A glutamate on one strand of the target sat among four hydrogen-bonding side chains of the starting nanobody. That target was a DUF2807 domain-containing protein from Phaeodactylibacter sp., possibly just one domain of it. All structures and binding effects here were computed, so they are plausible guesses rather than measurements.

Target sequence: MKTHAFWIKASFLLLGCFLFSFPTFAQWTAGNGNVIEQSREVASFDIIKAQSGINLYLTQGSQPALTVRADENLMDKIVTKVEGNTLYLDIKGSIRKSKALDVLVTLKDLKELYASGGSDVYAEEGLKLEELKLFCSGGSDTRLKIEAGRLECKTSGGSDAILSGTVNTLMVESSGGSDFNGKKLEAVNCKIQTSGASDVWVHATGEIEMDASGASDIHHTGGAKVVSSRSSGGSDIHAN

Starting nanobody: EVQLVESGGGLVQAGGSLRLSCVASGINSSLSPRAWYRQPPGNERDWVATIVYGKIFYADSVKGRFTVSRDNAKNTLYLQMNSLEPEDTATYYCWDYANPIWGQGTLVTVSS

Predicted structure:
Amino acid sequence: MKTHAFWIKASFLLLGCFLFSFPTFAQWTAGNGNVIEQSREVASFDIIKAQSGINLYLTQGSQPALTVRADENLMDKIVTKVEGNTLYLDIKGSIRKSKALDVLVTLKDLKELYASGGSDVYAEEGLKLEELKLFCSGGSDTRLKIEAGRLECKTSGGSDAILSGTVNTLMVESSGGSDFNGKKLEAVNCKIQTSGASDVWVHATGEIEMDASGASDIHHTGGAKVVSSRSSGGSDIHAN
Amino acid sequence: EVQLVESGGGLVQAGGSLRLSCVASGINSSLSPRAWYRQPPGNERDWVATIVYGKIFYADSVKGRFTVSRDNAKNTLYLQMNSLEPEDTATYYCWDYANPIWGQGTLVTVSS
């Protein structure tokens, strides 16, 4: 029944322009199982915010590009817009099930990456960046190969990060039941803060500062000079 | 300079098989995500399959009949096409998501 559309159409004729009000539709949609790929134009960006369970595949290339791989009837629900320097990846409304919900992004540079709402990120070919701030929350997992001067990574809410490559300065903050796996990430200087039931593995060769609390553990290798080391509660800090 | 060169197309009877190759040059990573697309005569270019970080995805129309593989040492992407149907007749293209260029393609004709 479309009583709202009927009523509002009549009202807006008096204002000299048409303003349409549509009735509320059901918020959920099930994917039709017919997976396709759709290219989309994107402006330049260096910040990505991904949420709502989107699987994000990042590749570094010569110009920004974006491809959505999803059930055909879900394409209009998948938001891929740039505002300012930020690429927003999200779902409009609710999706009950999908065969695919993937976004492949080619980027030139990246300064900040936010993954939330079960949105997983894959950048296993590697990114070469000056610096990166990485935020993982809400059960969102990230697998990233990186070369950077500075990397700051915050994980929370059962979100895990698996990082490899090389960085000069690494800052890690892990909380909740989230973990940071940097066993294959060669770092020079590290600063690590852990709490809750979060575990962190790092490899550091220069200097390391560590603060573990709750039931969290820090594991470090690489022979770095320990500048400060604090553990409290049931937490432990392990060398080697 | 980046180049993608497709080969292995030809004329084949329905039910037959072909193996397509795509050699990439000027790309310094053999792990970049890649895809096969095809353009049937008089139609739009359709997605066939994608390989991204060890995962392979297929369009429903080719699933079970086509297989993607890659040889990273040779920077070569393969498409093994079995049980070919006349509807598979198209020019086949490969695609590199990091360097979005098209090659000239390779023509596959499947006769009844």
């Amino acid at each position: 029944m479309k009583t709202h559309a009927f009523w509002i159409k009549a009202s807006f004729l008096l204002l000299g322009c048409f303003l349409f009000s549509f009735p509320t539709f059901a918020q959920w949609t099930a994917g039709n199982g017919n997976v396709i790929e759709q290219s989309r134009e994107v402006a330049s960006f260096d910040i990505i915010k991904a949420q709502s369970g989107i699987n994000l595949y990042l590749t570094q290339g010569s110009q920004p590009a974006l491809t959505v791989r999803a059930d055909e009837n879900l394409m209009d629900k998948i938001v891929t817009k740039v505002e300012g320097n930020t690429l927003y990846l999200d779902i409009k409304g609710s999706i009950r099930k999908s065969k695919a919900l993937d976004v492949l992004v080619t980027l030139k540079d990246l300064k900040e990456l936010y993954a939330s709402g079960g949105s997983d990120v894959y950048a296993e070919e590697g990114l070469k960046l000056e610096e990166l701030k990485l935020f993982c929350s809400g059960g969102s997992d990230t697998r990233l190969k990186i070369e950077a001067g500075r990397l700051e990574c915050k994980t929370s809410g059962g979100s895990d990060a698996i990082l490899s490559g090389t960085v000069n300065t690494l800052m890690v903050e892990s909380s909740g039941g989230s973990d940071f796996n940097g066993k294959k990430l060669e770092a020079v200087n590290c600063k690590i803060q852990t709490s809750g039931a979060s575990d962190v593995w790092v490899h550091a060769t220069g200097e390391i500062e560590m603060d573990a609390s709750g039931a969290s553990d820090i594991h470090h290798t690489g022979g770095a000079k320990v500048v400060s080391s604090r553990s409290s509660g049931g937490s432990d800090i392990h060398a080697n | 300079e980046v180049q993608l060169v497709e080969s292995g197309g030809g004329l084949v009877q329905a039910g037959g098989s072909l193996r397509l190759s795509c050699v990439a040059s000027g790309i310094n990573s053999s792990l970049s995500p890649r895809a096969w697309y095809r353009q049937p005569p008089g139609n739009e270019r359709d997605w066939v399959a994608t390989i991204v970080y060890g995962k392979i995805f297929y369009a429903d129309s080719v699933k079970g009949r086509f297989t993607v593989s890659r040889d990273n040492a040779k920077n070569t992407l393969y498409l093994q096409m079995n049980s070919l149907e006349p509807e598979d007749t198209a020019t086949y293209y490969c695609w590199d998501y990091a360097n979005p260029i098209w090659g000239q393609g390779t023509l596959v004709t499947v006769s009844s």

Numbering runs sequentially along each chain, not by an antibody scheme. The glutamate was target E37, and its binder partners were Y37, W47, T50 and Y97. Every mutation was made in the binder, and each variant was compared with the parent sequence, the best design up to that point.

## Variant 1: Y53P and A98N

Binder Y53, in CDR2, lay against target Y57 and the Y122 to E125 stretch, hydrogen-bonding to T59 and the L58 backbone. Binder A98, in CDR3, grazed target T59 to S62 and T106. Introducing Y53P and A98N was predicted to lower binding sharply, and both were dropped. The binder could no longer be placed reliably. Proline removes both the aromatic ring and a backbone NH, a plausible cost, although N98 may have contributed.

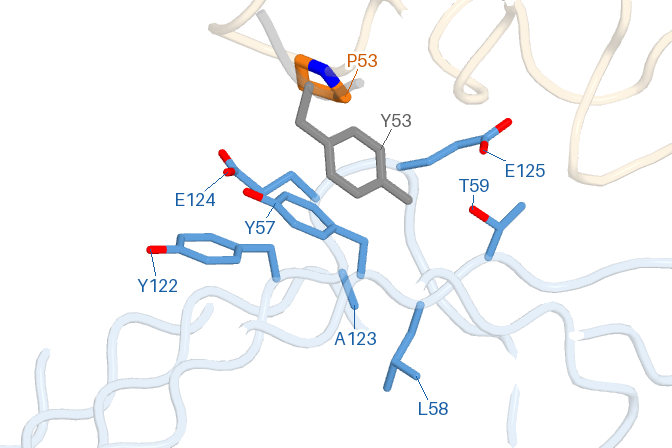
Y53P laid onto the parent's pose near target Y57, L58 and Y122, with the old side chain gray, the new one orange and target residues blue. In every panel, a dashed line is a polar contact in that particular model; the text follows the consensus of the predictions, so the two can differ.

## Variant 2: Y53F

Y53F removed only the hydroxyl from the tyrosine that had bonded to target L58 and T59. It seemed to enhance predicted affinity and was kept. F53 lost both hydrogen bonds but retained all the ring packing. Perhaps those bonds had not repaid the cost of taking the hydroxyl out of water.

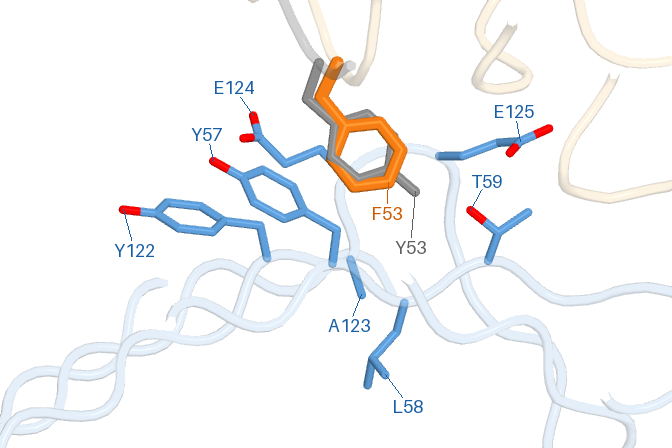
Y53F beside target Y57 to T59 and Y122 to E125.

## Variant 3: K55R

Binder K55, in CDR2, only brushed target Y57 and Y122. With K55R, the modelled hold on the target tightened, and the mutation joined the parent sequence. Arginine rested against both tyrosines and formed a salt bridge with target E124. Its flat, charged guanidinium group suits aromatic and acidic neighbours, which probably outweighed repulsion from nearby target R143.

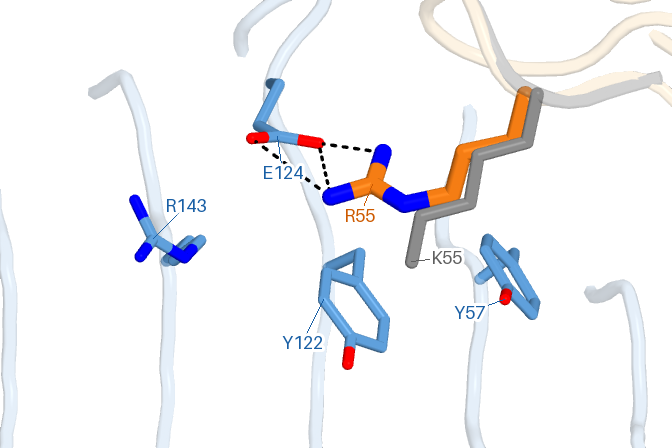
K55R among target Y57, Y122, E124 and R143.

## Variant 4: S32N and Y97H

Binder S32, in CDR1, scarcely reached target E125. Binder Y97, in CDR3, bonded to target E37, covered T67 and L104, and used its backbone to bond to T106. S32N with Y97H was computed to be strongly unfavorable and was discarded. H97 kept the same contacts, N32 grazed target T59, and binder P100 settled against target Q63. These contacts did not explain the loss.

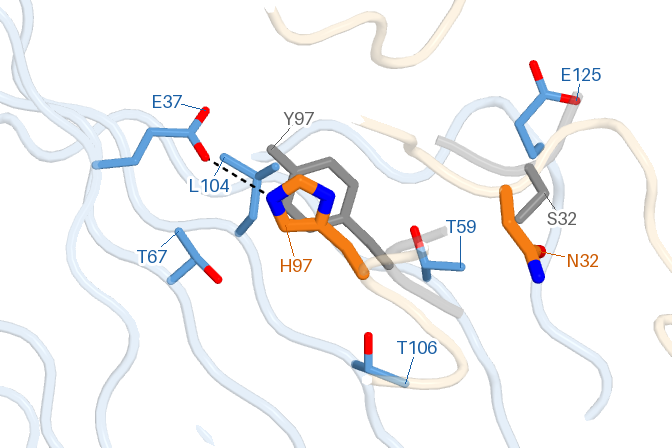
Y97H and S32N with target E37, T59, T67, L104 and E125.

## Variant 5: S29R, F53Y and Y97H

Binder S29, in CDR1, hydrogen-bonded to target E125, while F53 lay against the two target tyrosines and Y97 reached target E37. With S29R, F53Y and Y97H in place, predicted binding fell steeply, so the parent sequence stood. R29 lost the E125 bond and only skimmed target Q60, Y53 bonded to the backbones of target L58 and Y122, and H97 bonded to target T67 instead of E37. Losing either glutamate contact could have mattered.

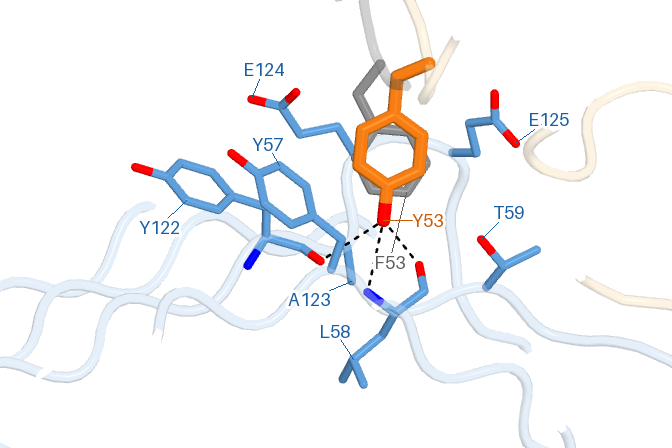
F53Y near target Y57, L58 and Y122.

## Variant 6: F53Y and Y97H

This variant left binder S29 alone and changed the same two rings, one beside target Y122 and the other bonded to target E37. Introducing F53Y and Y97H was predicted to lower binding greatly, and neither was kept. Both made the same contacts as in variant 5, so a large loss did not require S29R.

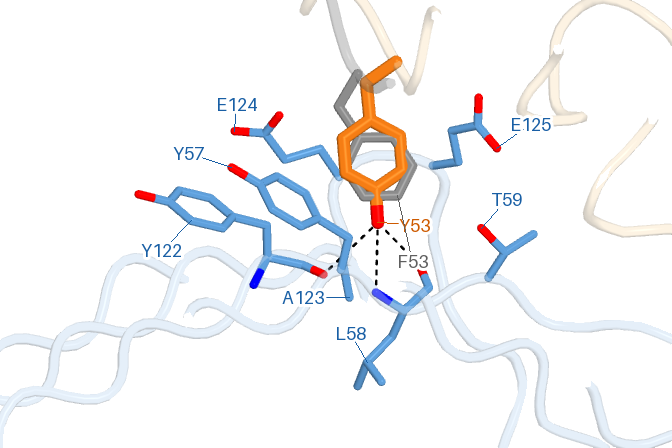
F53Y with target Y57 to T59 and Y122 to E125.

## Variant 7: S32F, P33L and R55F

In CDR1, S32 grazed target E125 and P33 rested on target T59, while R55 in CDR2 paired with target E124. Together, S32F, P33L and R55F seemed to diminish predicted affinity severely and were rejected. No dependable binding arrangement emerged. A reshaped CDR1 or the loss of the positive charge could have been responsible.

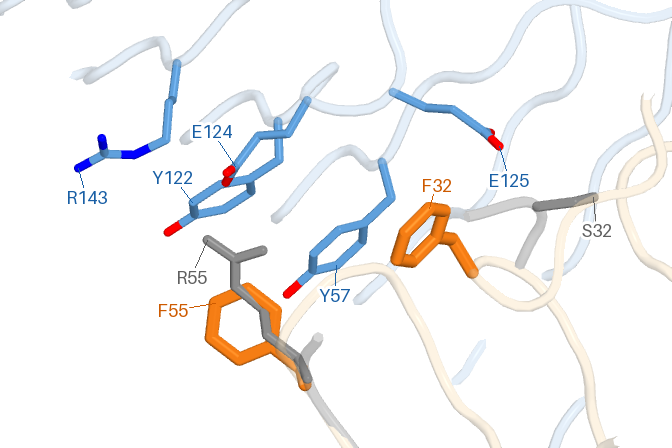
R55F and S32F near target Y57, Y122, E124, E125 and R143.

## Variant 8: Y97H

Y97H alone replaced the tyrosine that lay across target T67 and L104 and bonded to E37. With it, the modelled hold loosened, and tyrosine stayed. Histidine preserved the packing but bonded to target T67, giving up E37 and T106. The shorter ring probably made those bonds less readily, although variant 4 showed that it could reach them.

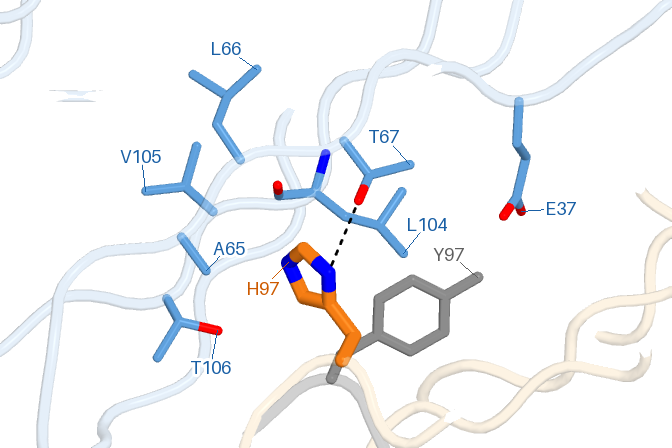
Y97H among target E37, T67, L104 and T106.

## Variant 9: L31N

Binder L31, in CDR1, leaned on target E125. L31N had essentially no predicted effect and was not adopted. Asparagine made only glancing contact with that glutamate, suggesting that the leucine's packing had contributed little.

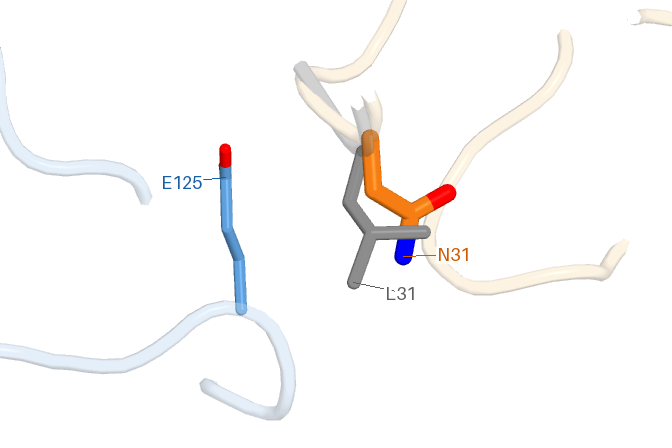
L31N beside target E125.

## Variant 10: F53Y and P100L

Binder F53 lay against target Y57 and Y122 to E125, while P100, in CDR3, hardly met target S62 and Q63. With F53Y and P100L in place, predicted binding rose, and both were carried forward. L100 packed against target Q63, A65 and T106. Y53 regained its bond to the target L58 backbone but eased off Y57, and binder V52 met target L104. The added leucine packing is a reasonable explanation, given variant 2, but P100L was never tested alone.

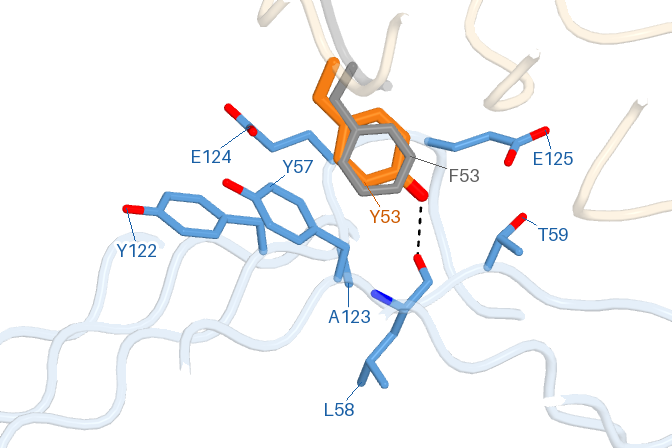
F53Y alongside target Y57, L58 and Y122 to E125.

## Variant 11: Y53W and A98P

Binder Y53 bonded to the target L58 backbone, and A98 now rested on target T59. Introducing Y53W and A98P was predicted to lower binding sharply, and both were dropped. W53 packed broadly without that bond, P98 still touched T59, and binder V52 left target L104. The bulkier ring or the stiffer CDR3 may have disturbed the fit.

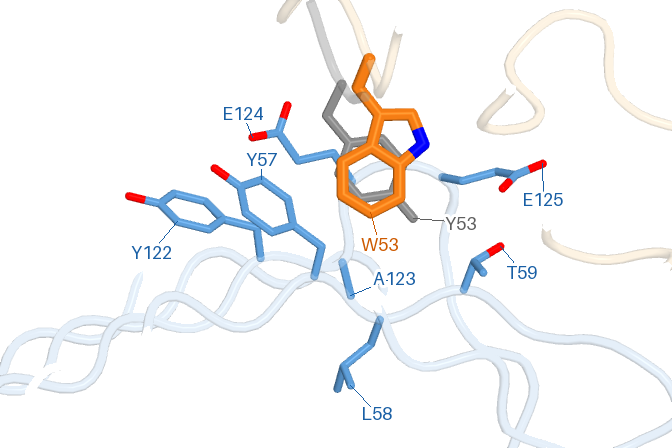
Y53W near target Y57, L58 and Y122 to E125.

## Variant 12: S29N and L100G

Binder S29 bonded to target E125, and L100 covered target Q63, A65 and T106. S29N with L100G seemed to diminish computed affinity greatly, leaving the parent sequence in place. N29 preserved the serine's contacts, but G100 made no lasting ones, and binder V52 and Y53 lost their packing on target L104 and A123, respectively. This pointed toward the missing leucine side chain without isolating it.

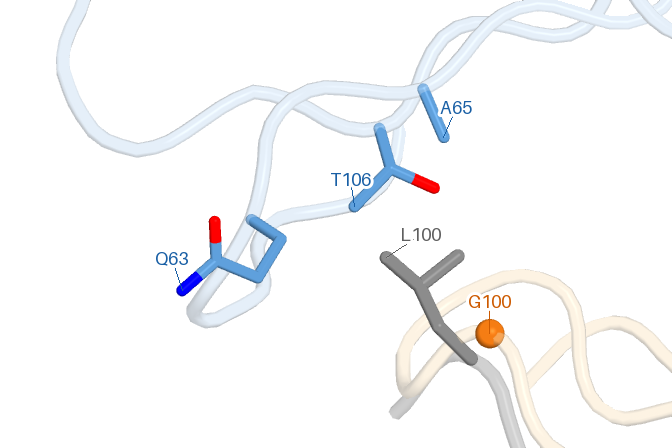
L100G opposite target Q63, A65 and T106.

## Variant 13: Y97H

Y97H was now tried in the parent sequence carrying L100, where Y97 still bonded to target E37 and T106. The modelled hold loosened greatly, and the mutation was rejected. H97 packed against target A65 to T67 and L104, bonding instead to T67 and the L104 backbone. Binder L100 lost target T106, and V52 lost target L104. The new contacts apparently could not replace the old.

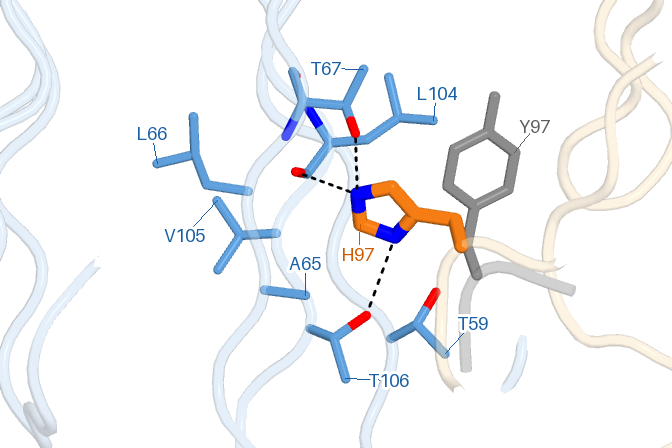
Y97H with target A65 to T67 and L104 to T106.

## Variant 14: Y97W

Y97W put a larger ring in place of the tyrosine bonded to target E37. It was computed to be strongly unfavorable and was discarded. W97 kept the contacts with target T67, L104 and T106 but lost E37, while binder V52 and A98 lost packing on target L104 and T59. Tyrosine's shape and terminal hydroxyl probably suited this position better than either alternative ring.

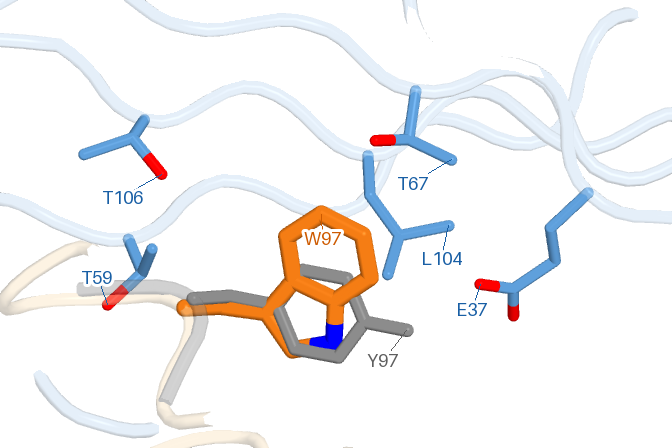
Y97W among target E37, T59, T67, L104 and T106.

## Variant 15: S29R, L31N and S32I

All three CDR1 residues faced target E125: S29 bonded to it, L31 leaned on it and S32 brushed it. With S29R, L31N and S32I in place, predicted binding rose, and all were kept. R29 formed a salt bridge with E125 and bonded to the target Q60 backbone, while N31 and I32 made much the same contacts as their predecessors. Charge pairing may have helped, but R29 had formed no such bridge in variant 5, so its surroundings probably mattered.

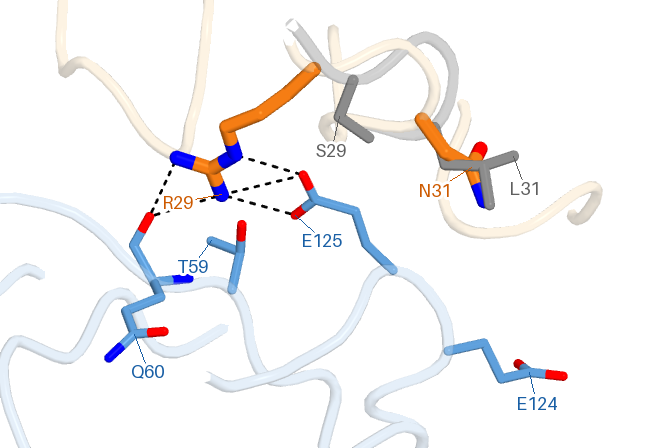
S29R and L31N near target T59, Q60, E124 and E125.

## Variant 16: R29F and I32P

Binder R29 linked target Q60 and E125, and I32 lightly touched the latter. Introducing R29F and I32P was predicted to lower binding steeply, and neither was retained. F29 merely lay against E125, and P32 had no stable contact. Binder S30 and N31 gained hydrogen bonds to E125, but P33 and V52 left target L104. The lost salt bridge, an altered loop, or both may have outweighed those gains.

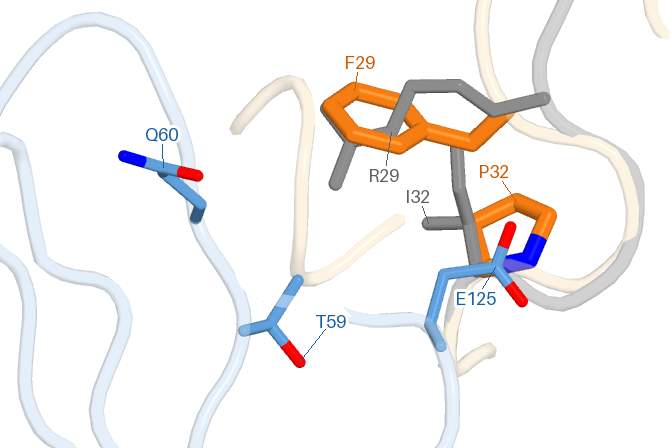
R29F and I32P beside target T59, Q60 and E125.

## Variant 17: P33G and Y97H

Binder P33 sat on target T59 and L104, and Y97 still engaged target E37, T67, L104 and T106. P33G with Y97H seemed to diminish predicted affinity severely and was rejected. The complex could not be modelled with confidence. Glycine may have made CDR1 too flexible, compounding a histidine substitution that had been unfavorable alone.

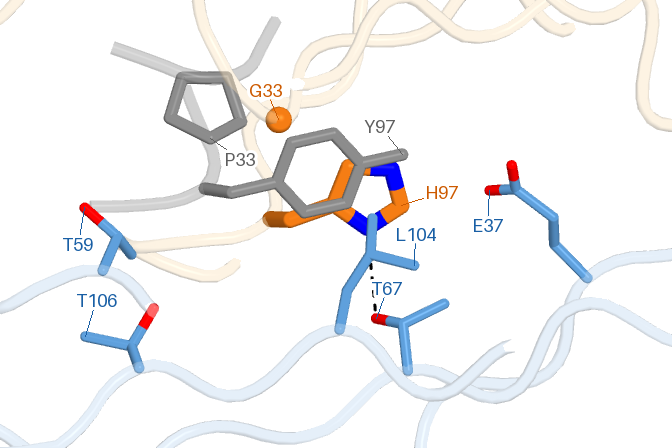
Y97H and P33G with target E37, T59, T67, L104 and T106.

## The resulting design and the site's preferences

Variant 15 was the best design overall, differing from the start by S29R, L31N, S32I, K55R and P100L. It was predicted to bind far better than the starting nanobody, with a confidently modelled interface.

Final sequence: EVQLVESGGGLVQAGGSLRLSCVASGINRSNIPRAWYRQPPGNERDWVATIVYGRIFYADSVKGRFTVSRDNAKNTLYLQMNSLEPEDTATYYCWDYANLIWGQGTLVTVSS

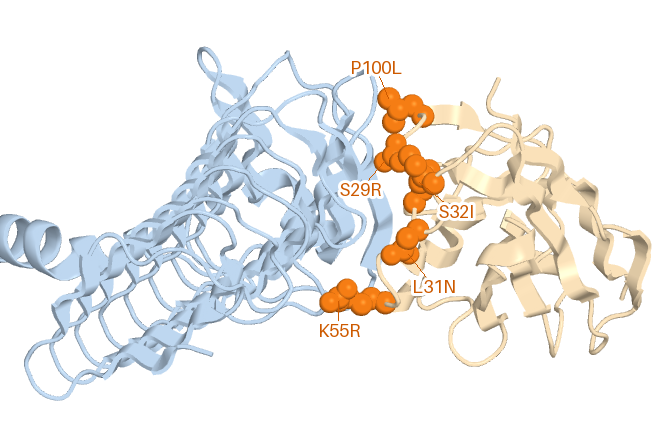
The whole final complex, with the target pale blue, the binder pale orange and side chains that differ from the start as orange spheres.

The predictions favored hydrogen-bond donors around target E37. Binder Y37, W47 and T50 filled that role but were never varied, and position 97 did best as tyrosine, which also covered target T67 and L104. In CDR2, they favored phenylalanine or tyrosine at 53 and arginine at 55, facing target Y57, Y122 and E124. With less certainty, because the mutations came in groups, they favored leucine at 100 against target A65 and T106, and arginine at 29 beside target E125. Binder position 31 accepted either leucine or asparagine.

The clearest substitutions to avoid were histidine and tryptophan at binder position 97. The predictions also disfavored combinations that replaced binder P33, put proline at 32, 53 or 98, enlarged 53 to tryptophan, cut 100 back to glycine, or exchanged either new arginine for phenylalanine.